Researcher: The target is an IS3 family transposase from Allomuricauda, possibly just one domain of it: MSKQKREYTMEFKQKAVELSHARGNAAEVCRELGLNPSVLGRWRRETRIVRANRLFAKRKRKFRVTTDSRHDYPIAPNILDRDFTVHRKNQVWVSDMTRIRTGEGWMYLTVIMDPFQRKVVGRSMGKTLGTADTIIPAWKMAIRSNNTTDRLIFHSDRNSQYASYEFADILKEHNGPVVQSMSRKGNCWDKAVAESFFKSLKVEWVYHQNYSFRSEAELSIFEWIETWYNRSRTHSTLDYKTIEEFENEMYNQKSEASEA

The starting design is an 86-residue minibinder: SSLREIARQAGDSIFGLHRRGMSYREALRLVRLLVRAVKKNPSPEDVEEVERLVRRLVAALREGDFREGMRILEELGRVLERIVSQ

Computed backbone of the complex, before any changes:
């Protein structure tokens, strides 16, 4: 009987150690990343990560939902249900927003996620809750890097940013059929995808930071999304694969099928 | 107040250069170095040097001269490192 051995990059090891110090609970980090506690313990002893005066050793904070969904725009129907199954990337995108505290005031982080591989495909941070500062830049990013010529369901809550005529016009003008779907407060499907992401971001990272400038927050969060969450972080929902590993497996399966 | 505003402009410029190929890690390191330098309450001479470099950086980026912007940023990084180590 052979053991399956996983090789970890130095970047992964350094990040895992950093997170274990920030959270103050190495066992939780191990469970979330699929690590043997003895391995993480060894890495903590071996690593030369400079702790900048223990800036990461802060109290844990609870995640809070802070959006407001009251407005006069029309509400798109909820066309996703609890049993809806996503079978490919770029079939369904989900989006949500949260706010981030900085020394210069609030910023509003918008994400668009593909629940097939749980990847963040679009993101933006802005100073206001206006549609032009939130979902529109995130949408433009997402469509630049993804094939959206097939039917796409865009799912969100009922916030005015998503329901606005400005955003609806952009979706209508998109080169590809986009069907907008909205859920009321408390729908489990939308909460499970986006809320889980924001919880990971805030509990793992943002609550342990002290952002002085908005640019500092933007860079820190985008680095966490692009280099950690989307690439190096292992995900229990993907059988402890990285998103990159999952995407590569799907590409290879498609390539083998095409050749047959 | 003036130094803080100059630092804000520098942070925005660093973010702009990130979109031209600077890594997130490098950009974040420089922004955080900038924050630390501001907190050191540097001498008037150091403030003036930082201000001159930031003005040149902003001008270079406005003109689309990203190679010069990166060169100025390297010099700014060295000045900021010196300030922080004092």
């Amino acid at each position: 009987m052979s053991k399956q051995k996983r090789e970890y990059t130095m970047e992964f090891k350094q990040k895992a150690v950093e997170l274990s110090h920030a959270r103050g609970n190495a066992a939780e980090v191990c469970r979330e990343l699929g690590l043997n506690p003895s391995v993480l313990g060894r890495w903590r002893r071996e690593t030369r990560i400079v702790r900048a005066n223990r800036l990461f050793a802060k109290r844990k904070r609870k995640f809070r939902v802070t959006t407001d969904s009251r407005h006069d725009y029309p509400i798109a129907p909820n066309i996703l249900d609890r049993d809806f199954t996503v079978h490919r990337k770029n079939q369904v995108w989900v989006s949500d927003m949260t706010r981030i505290r900085t020394g210069e005031g609030w910023m509003y982080l918008t994400v668009i996620m593909d629940p097939f591989q749980r990847k963040v495909v679009g993101r933006s941070m802005g100073k206001t809750l206006g549609t032009a500062d939130t979902i529109i830049p995130a949408w433009k990013m997402a469509i630049r890097s993804n094939n959206t010529t097939d039917r796409l369901i865009f799912h969100s809550d009922r916030n005015s940013q998503y329901a606005s005529y400005e955003f609806a016009d952009i979706l209508k003008e998109h080169n590809g059929p986009v069907v907008q779907s909205m859920s009321r407060k408390g729908n489990c499907w939308d909460k499970a995808v986006a809320e889980s992401f924001f919880k990971s971001l805030k509990v793992e990272w943002v609550y342990h930071q002290n952002y002085s400038f908005r640019s500092e927050a933007e860079l820190s969060i985008f680095e966490w999304i692009e280099t950690w969450y989307n690439r190096s972080r292992t995900h229990s929902t993907l059988d402890y694969k990285t998103i990159e590993e999952f995407e590569n497996e799907m590409y290879n399966q498609k390539s083998e099928a095409s050749e047959a | 107040s003036s130094l803080r505003e100059i630092a804000r402009q520098a942070g925005d410029s660093i973010f702009g250069l990130h979109r031209r190929g600077m890594s997130y890690r490098e950009a974040l390191r420089l922004v955080r170095l900038l924050v630390r330098a501001v907190k050191k309450n540097p001498s008037p001479e150091d403030v003036e040097e930082v201000e001159r470099l930031v003005r040149r950086l902003v001008a270079a980026l406005r003109e689309g001269d990203f190679r010069e912007g990166m060169r100025i940023l390297e010099e700014l990084g060295r000045v900021l490192e010196r300030i922080v180590s004092q």

How does it sit?

Modeller: All the structures and binding effects here come from computation rather than measurement. The binder's first two helices lie against the target's helix around residues 215 to 226 and the preceding loop. Binder Arg4, Ala7 and Val35 surround target Phe213, while binder Phe15, His18, Ala27 and Leu28 gather at target Leu219. Binder Tyr24 hydrogen-bonds to target Arg123, and binder Arg25 and Arg32 form salt bridges with target Glu223 and Glu216, respectively.

Researcher: With that as the reference, the first round swaps binder aspartate 12 to tyrosine and lysine 39 to isoleucine. What happens?

Modeller: Predicted affinity falls sharply. Asp12, in the first helix, only grazes target Ser215, and Lys39, in the second, has no lasting contact. The variant cannot be placed reliably, so its contacts are unknown. A bulky ring may fit poorly beside Ser215, but either swap could be responsible.

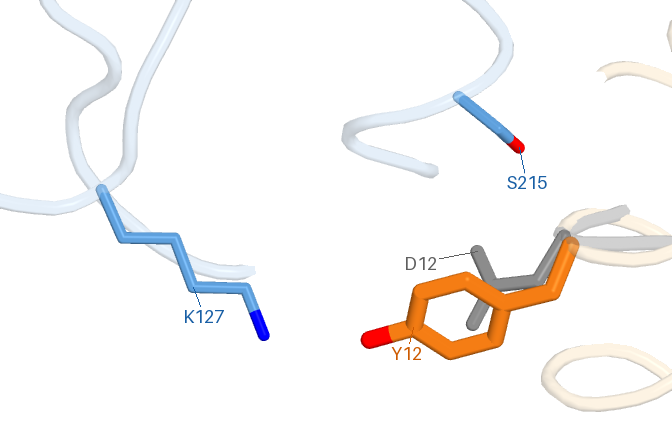
Aspartate 12 to tyrosine, overlaid on the reference pose near target Lys127 and Ser215, with the old side chain gray, the new orange and target residues blue. In every panel, a dashed line is a polar contact in that particular model; the text goes by what most predictions agree on, which may be fewer bonds.

Researcher: What about glycine 11 to alanine with alanine 37 to valine?

Modeller: Predicted affinity rises. Where Gly11 brushed target Ser215, Ala11 rests against target Phe213, and neighbouring Asp12 gains a hydrogen bond to Ser215. Position 37 stays clear of the target. The added methyl plausibly fills a gap and steadies the first helix, though the swaps are not separated. Both carry forward into the new reference.

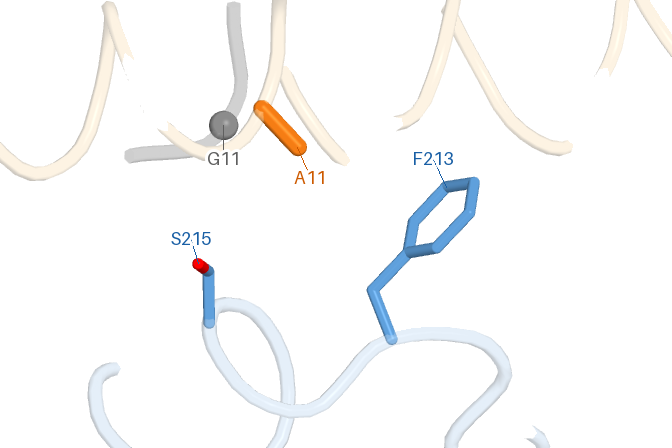
Glycine 11 to alanine, with target Phe213 and Ser215.

Researcher: And alanine 11 to tyrosine with leucine 28 to serine?

Modeller: A large fall in predicted affinity, with no dependable pose. In the reference, Ala11 meets target Phe213 and Leu28 lies against target Ser220. A space that suits a methyl may be too tight for tyrosine, while serine gives up leucine's nonpolar surface.

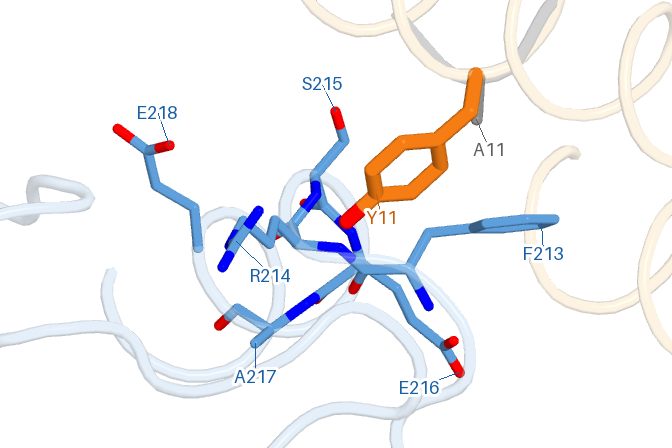
Alanine 11 to tyrosine, overlaid on the reference pose beside target residues Phe213 through Glu218.

Researcher: How do alanine 7 to aspartate and alanine 27 to proline fare?

Modeller: Predicted affinity drops steeply, and the binder's position becomes uncertain. Ala7 had touched target Phe213, and Ala27 target Leu219. Aspartate would press a charge against an aromatic ring, and proline, lacking a backbone amide hydrogen, could distort the second helix.

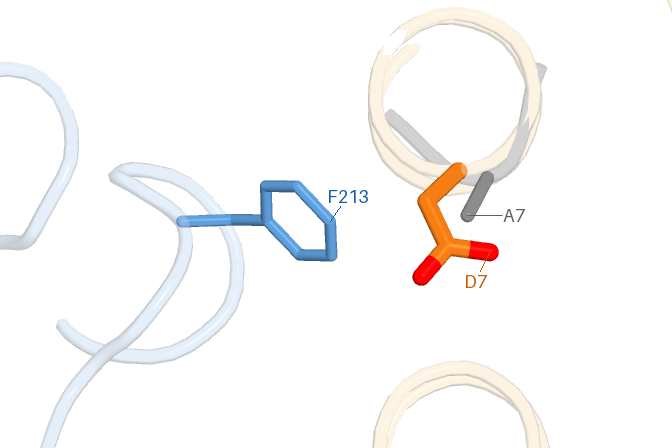
Aspartate replacing alanine 7, overlaid on the reference pose by target Phe213.

Researcher: Suppose we swap leucine 28 to tyrosine and valine 35 to tyrosine.

Modeller: Predicted affinity falls a long way, and no trustworthy arrangement emerges. Both belong to the second helix, with Leu28 against target Ser220 and Val35 against target Ser212 and Phe213. Large rings there may hold the helix off the target.

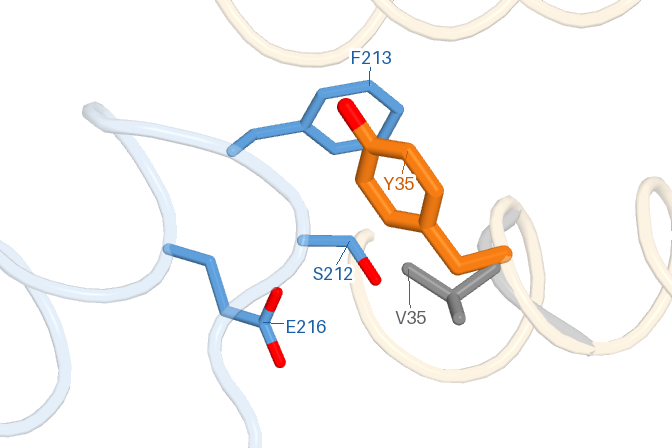
Valine 35 to tyrosine, overlaid on the reference pose with target Ser212, Phe213 and Glu216.

Researcher: What comes of arginine 8 to phenylalanine with valine 35 to serine?

Modeller: Predicted affinity falls heavily, leaving the pose unresolved. In the reference, Arg8 lies along target Phe213 and forms a salt bridge with target Glu104. Phenylalanine cannot supply that charge, and serine offers Phe213 less nonpolar surface than Val35 does. Either loss could matter.

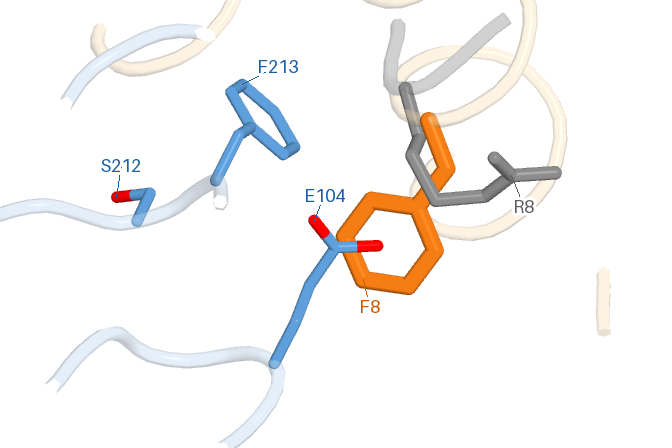
Arginine 8 to phenylalanine, with target Glu104, Ser212 and Phe213.

Researcher: And arginine 8 to histidine with arginine 25 to glutamine?

Modeller: The predicted fall in affinity is large, again without a reliable pose. Arg25 only skims target Glu11 and Glu223 in the reference, whereas Arg8 has its bridge to Glu104. Histidine is shorter and mostly neutral, so losing that bridge would fit both rounds at position 8, though neither isolates it.

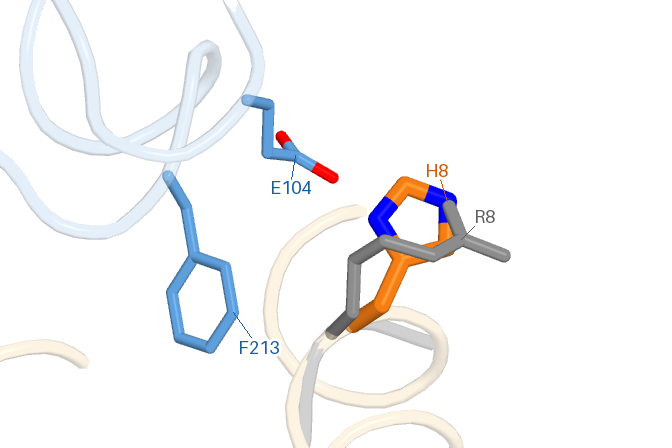
Arginine 8 to histidine, overlaid on the reference pose near target Glu104 and Phe213.

Researcher: What does tyrosine 24 to histidine do alongside valine 35 to alanine?

Modeller: Predicted affinity falls markedly. Tyr24 spans target Leu219, Phe222, Glu223 and Glu226 and hydrogen-bonds to Arg123. His24 keeps Leu219 and Glu223 and bonds to the Leu219 backbone, but loses the rest. Ala35 merely brushes target Ser212, Phe213 and Glu216, and binder Asp12 loses its bond to Ser215. The smaller side chains seem to leave both ends of the interface underfilled.

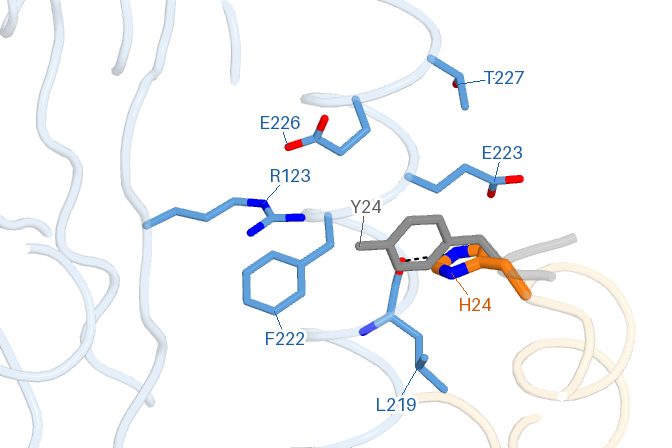
Tyrosine 24 to histidine, among target Arg123, Leu219, Phe222, Glu223, Glu226 and Thr227.

Researcher: How about phenylalanine 15 to tyrosine with asparagine 41 to aspartate?

Modeller: Predicted affinity rises. Tyr15 sits against target Glu218 and Leu219 just as Phe15 did, and loop position 41 has no stable contact before or after. A hydroxyl might suit this partly polar spot, but the contacts don't explain the gain or assign it to either swap. The reference now includes both.

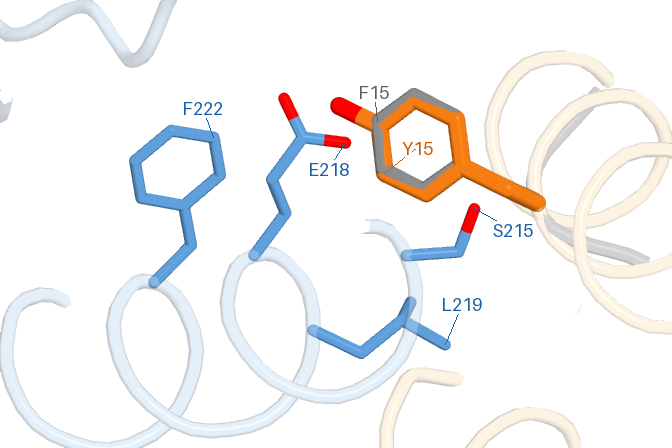
Phenylalanine 15 to tyrosine, with target Ser215, Glu218, Leu219 and Phe222.

Researcher: What follows from aspartate 12 to phenylalanine and tyrosine 24 to leucine?

Modeller: Predicted affinity falls sharply, and the variant has no convincing placement. In the reference, Asp12 hydrogen-bonds to target Ser215, and Tyr24 to target Arg123 and Glu226. Neither new side chain can make those bonds. As with histidine, a shorter residue at 24 probably cannot cover tyrosine's patch.

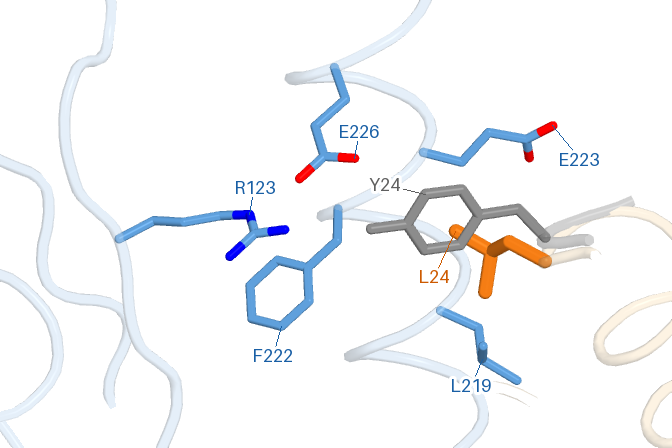
Tyrosine 24 to leucine, overlaid on the reference pose with target Arg123, Leu219, Phe222, Glu223 and Glu226.

Researcher: And histidine 18 to arginine with arginine 32 to glutamine?

Modeller: Here predicted affinity falls, though less steeply. Arg18 retains the histidine's contact with target Leu219. Arg32 had a hydrogen bond to target Gln209 and a salt bridge with Glu216, and Gln32 hardly reaches either. Binder Arg25 gains a bridge to target Glu223, but Ala11 slips off Phe213 and Tyr24 loses its Glu226 bond. The missing charge and reach at 32 are a plausible cause.

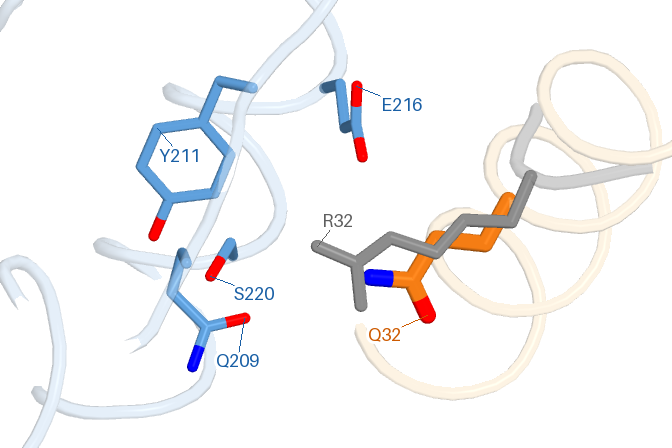
Arginine 32 to glutamine, with target Gln209, Tyr211, Glu216 and Ser220.

Researcher: What about glycine 16 to glutamine with serine 43 to proline?

Modeller: Predicted affinity is about level. Position 16, in the first helix, and 43, in a loop, have no persistent target contact in either version, which may explain the tolerance. Neither swap is kept.

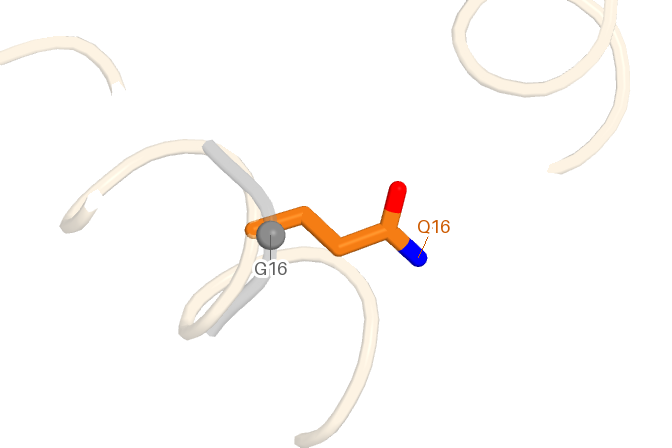
Glycine 16 to glutamine, with no target residue near enough to draw.

Researcher: How does valine 31 to isoleucine with arginine 32 to asparagine turn out?

Modeller: Predicted affinity drops greatly, and the pose is uncertain. Val31 rests against target Glu216, where isoleucine's extra carbon might crowd. Asparagine, neutral like glutamine and shorter still, cannot reproduce Arg32's salt bridge to that same glutamate.

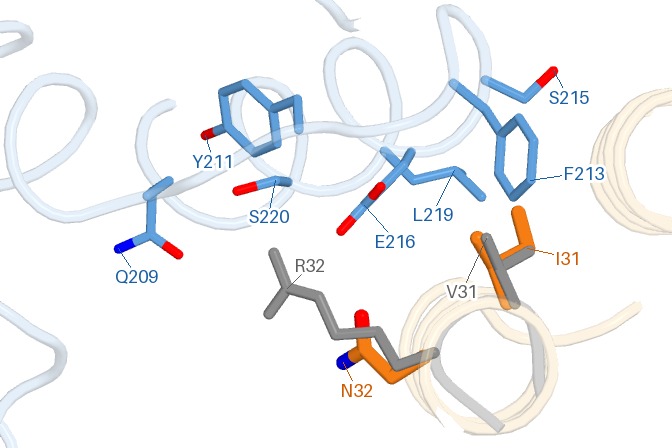
Valine 31 to isoleucine and arginine 32 to asparagine, with nearby target residues including Gln209, Glu216 and Leu219.

Researcher: And arginine 67 to glutamate with glutamate 68 to arginine?

Modeller: Predicted affinity is essentially unchanged. These fourth-helix positions make no sustained target contact either way, and the exchange preserves net charge. The reference stands.

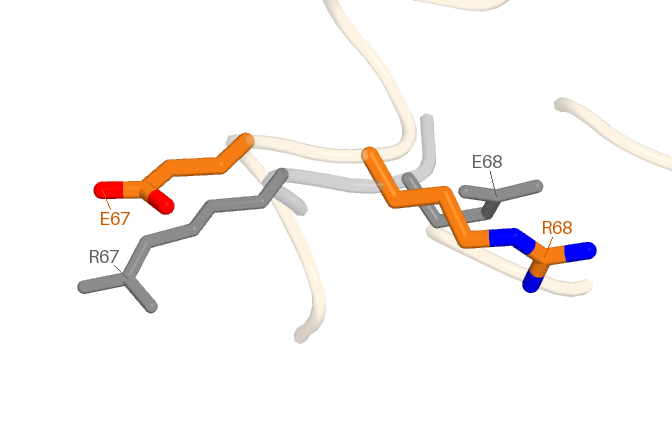
Arginine 67 to glutamate and glutamate 68 to arginine, with no target residue within drawing range.

Researcher: Which design comes out best overall?

Modeller: The one combining glycine 11 to alanine, alanine 37 to valine, phenylalanine 15 to tyrosine and asparagine 41 to aspartate. Its predicted affinity is far above the start's, and its interface is confidently modelled. Its sequence is: SSLREIARQAADSIYGLHRRGMSYREALRLVRLLVRVVKKDPSPEDVEEVERLVRRLVAALREGDFREGMRILEELGRVLERIVSQ

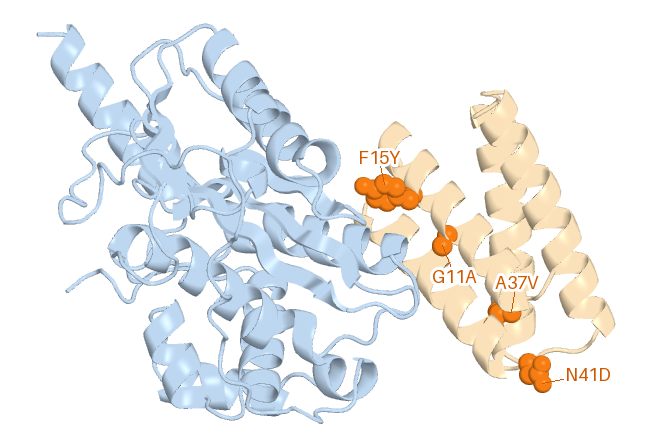
The final complex, target pale blue and binder pale orange, with side chains that differ from the start as orange spheres.

Researcher: What does this target want from a binder?

Modeller: The predictions favor compact nonpolar side chains around target Phe213: alanine at binder positions 7 and 11 and valine at 35. Along the target's helix, they favor Tyr15, His18 and Ala27 by Leu219, Leu28 against Ser220 and Val31 against Glu216. Tyrosine at 24 supplies both a broad ring and bonds to target Arg123 and Glu226. Long, positive side chains suit binder positions 8 and 32, pairing with target Glu104 and Glu216, while binder Asp12 bonds to Ser215 and Arg4 to the Ser212 backbone.

Because the swaps come in pairs, individual preferences remain inferences. Still, the predictions argue against large rings at 11, 12, 28 or 35, shrinking 24, 28 or 35, removing the charge at 8 or 32, and putting a charge at 7 or proline at 27.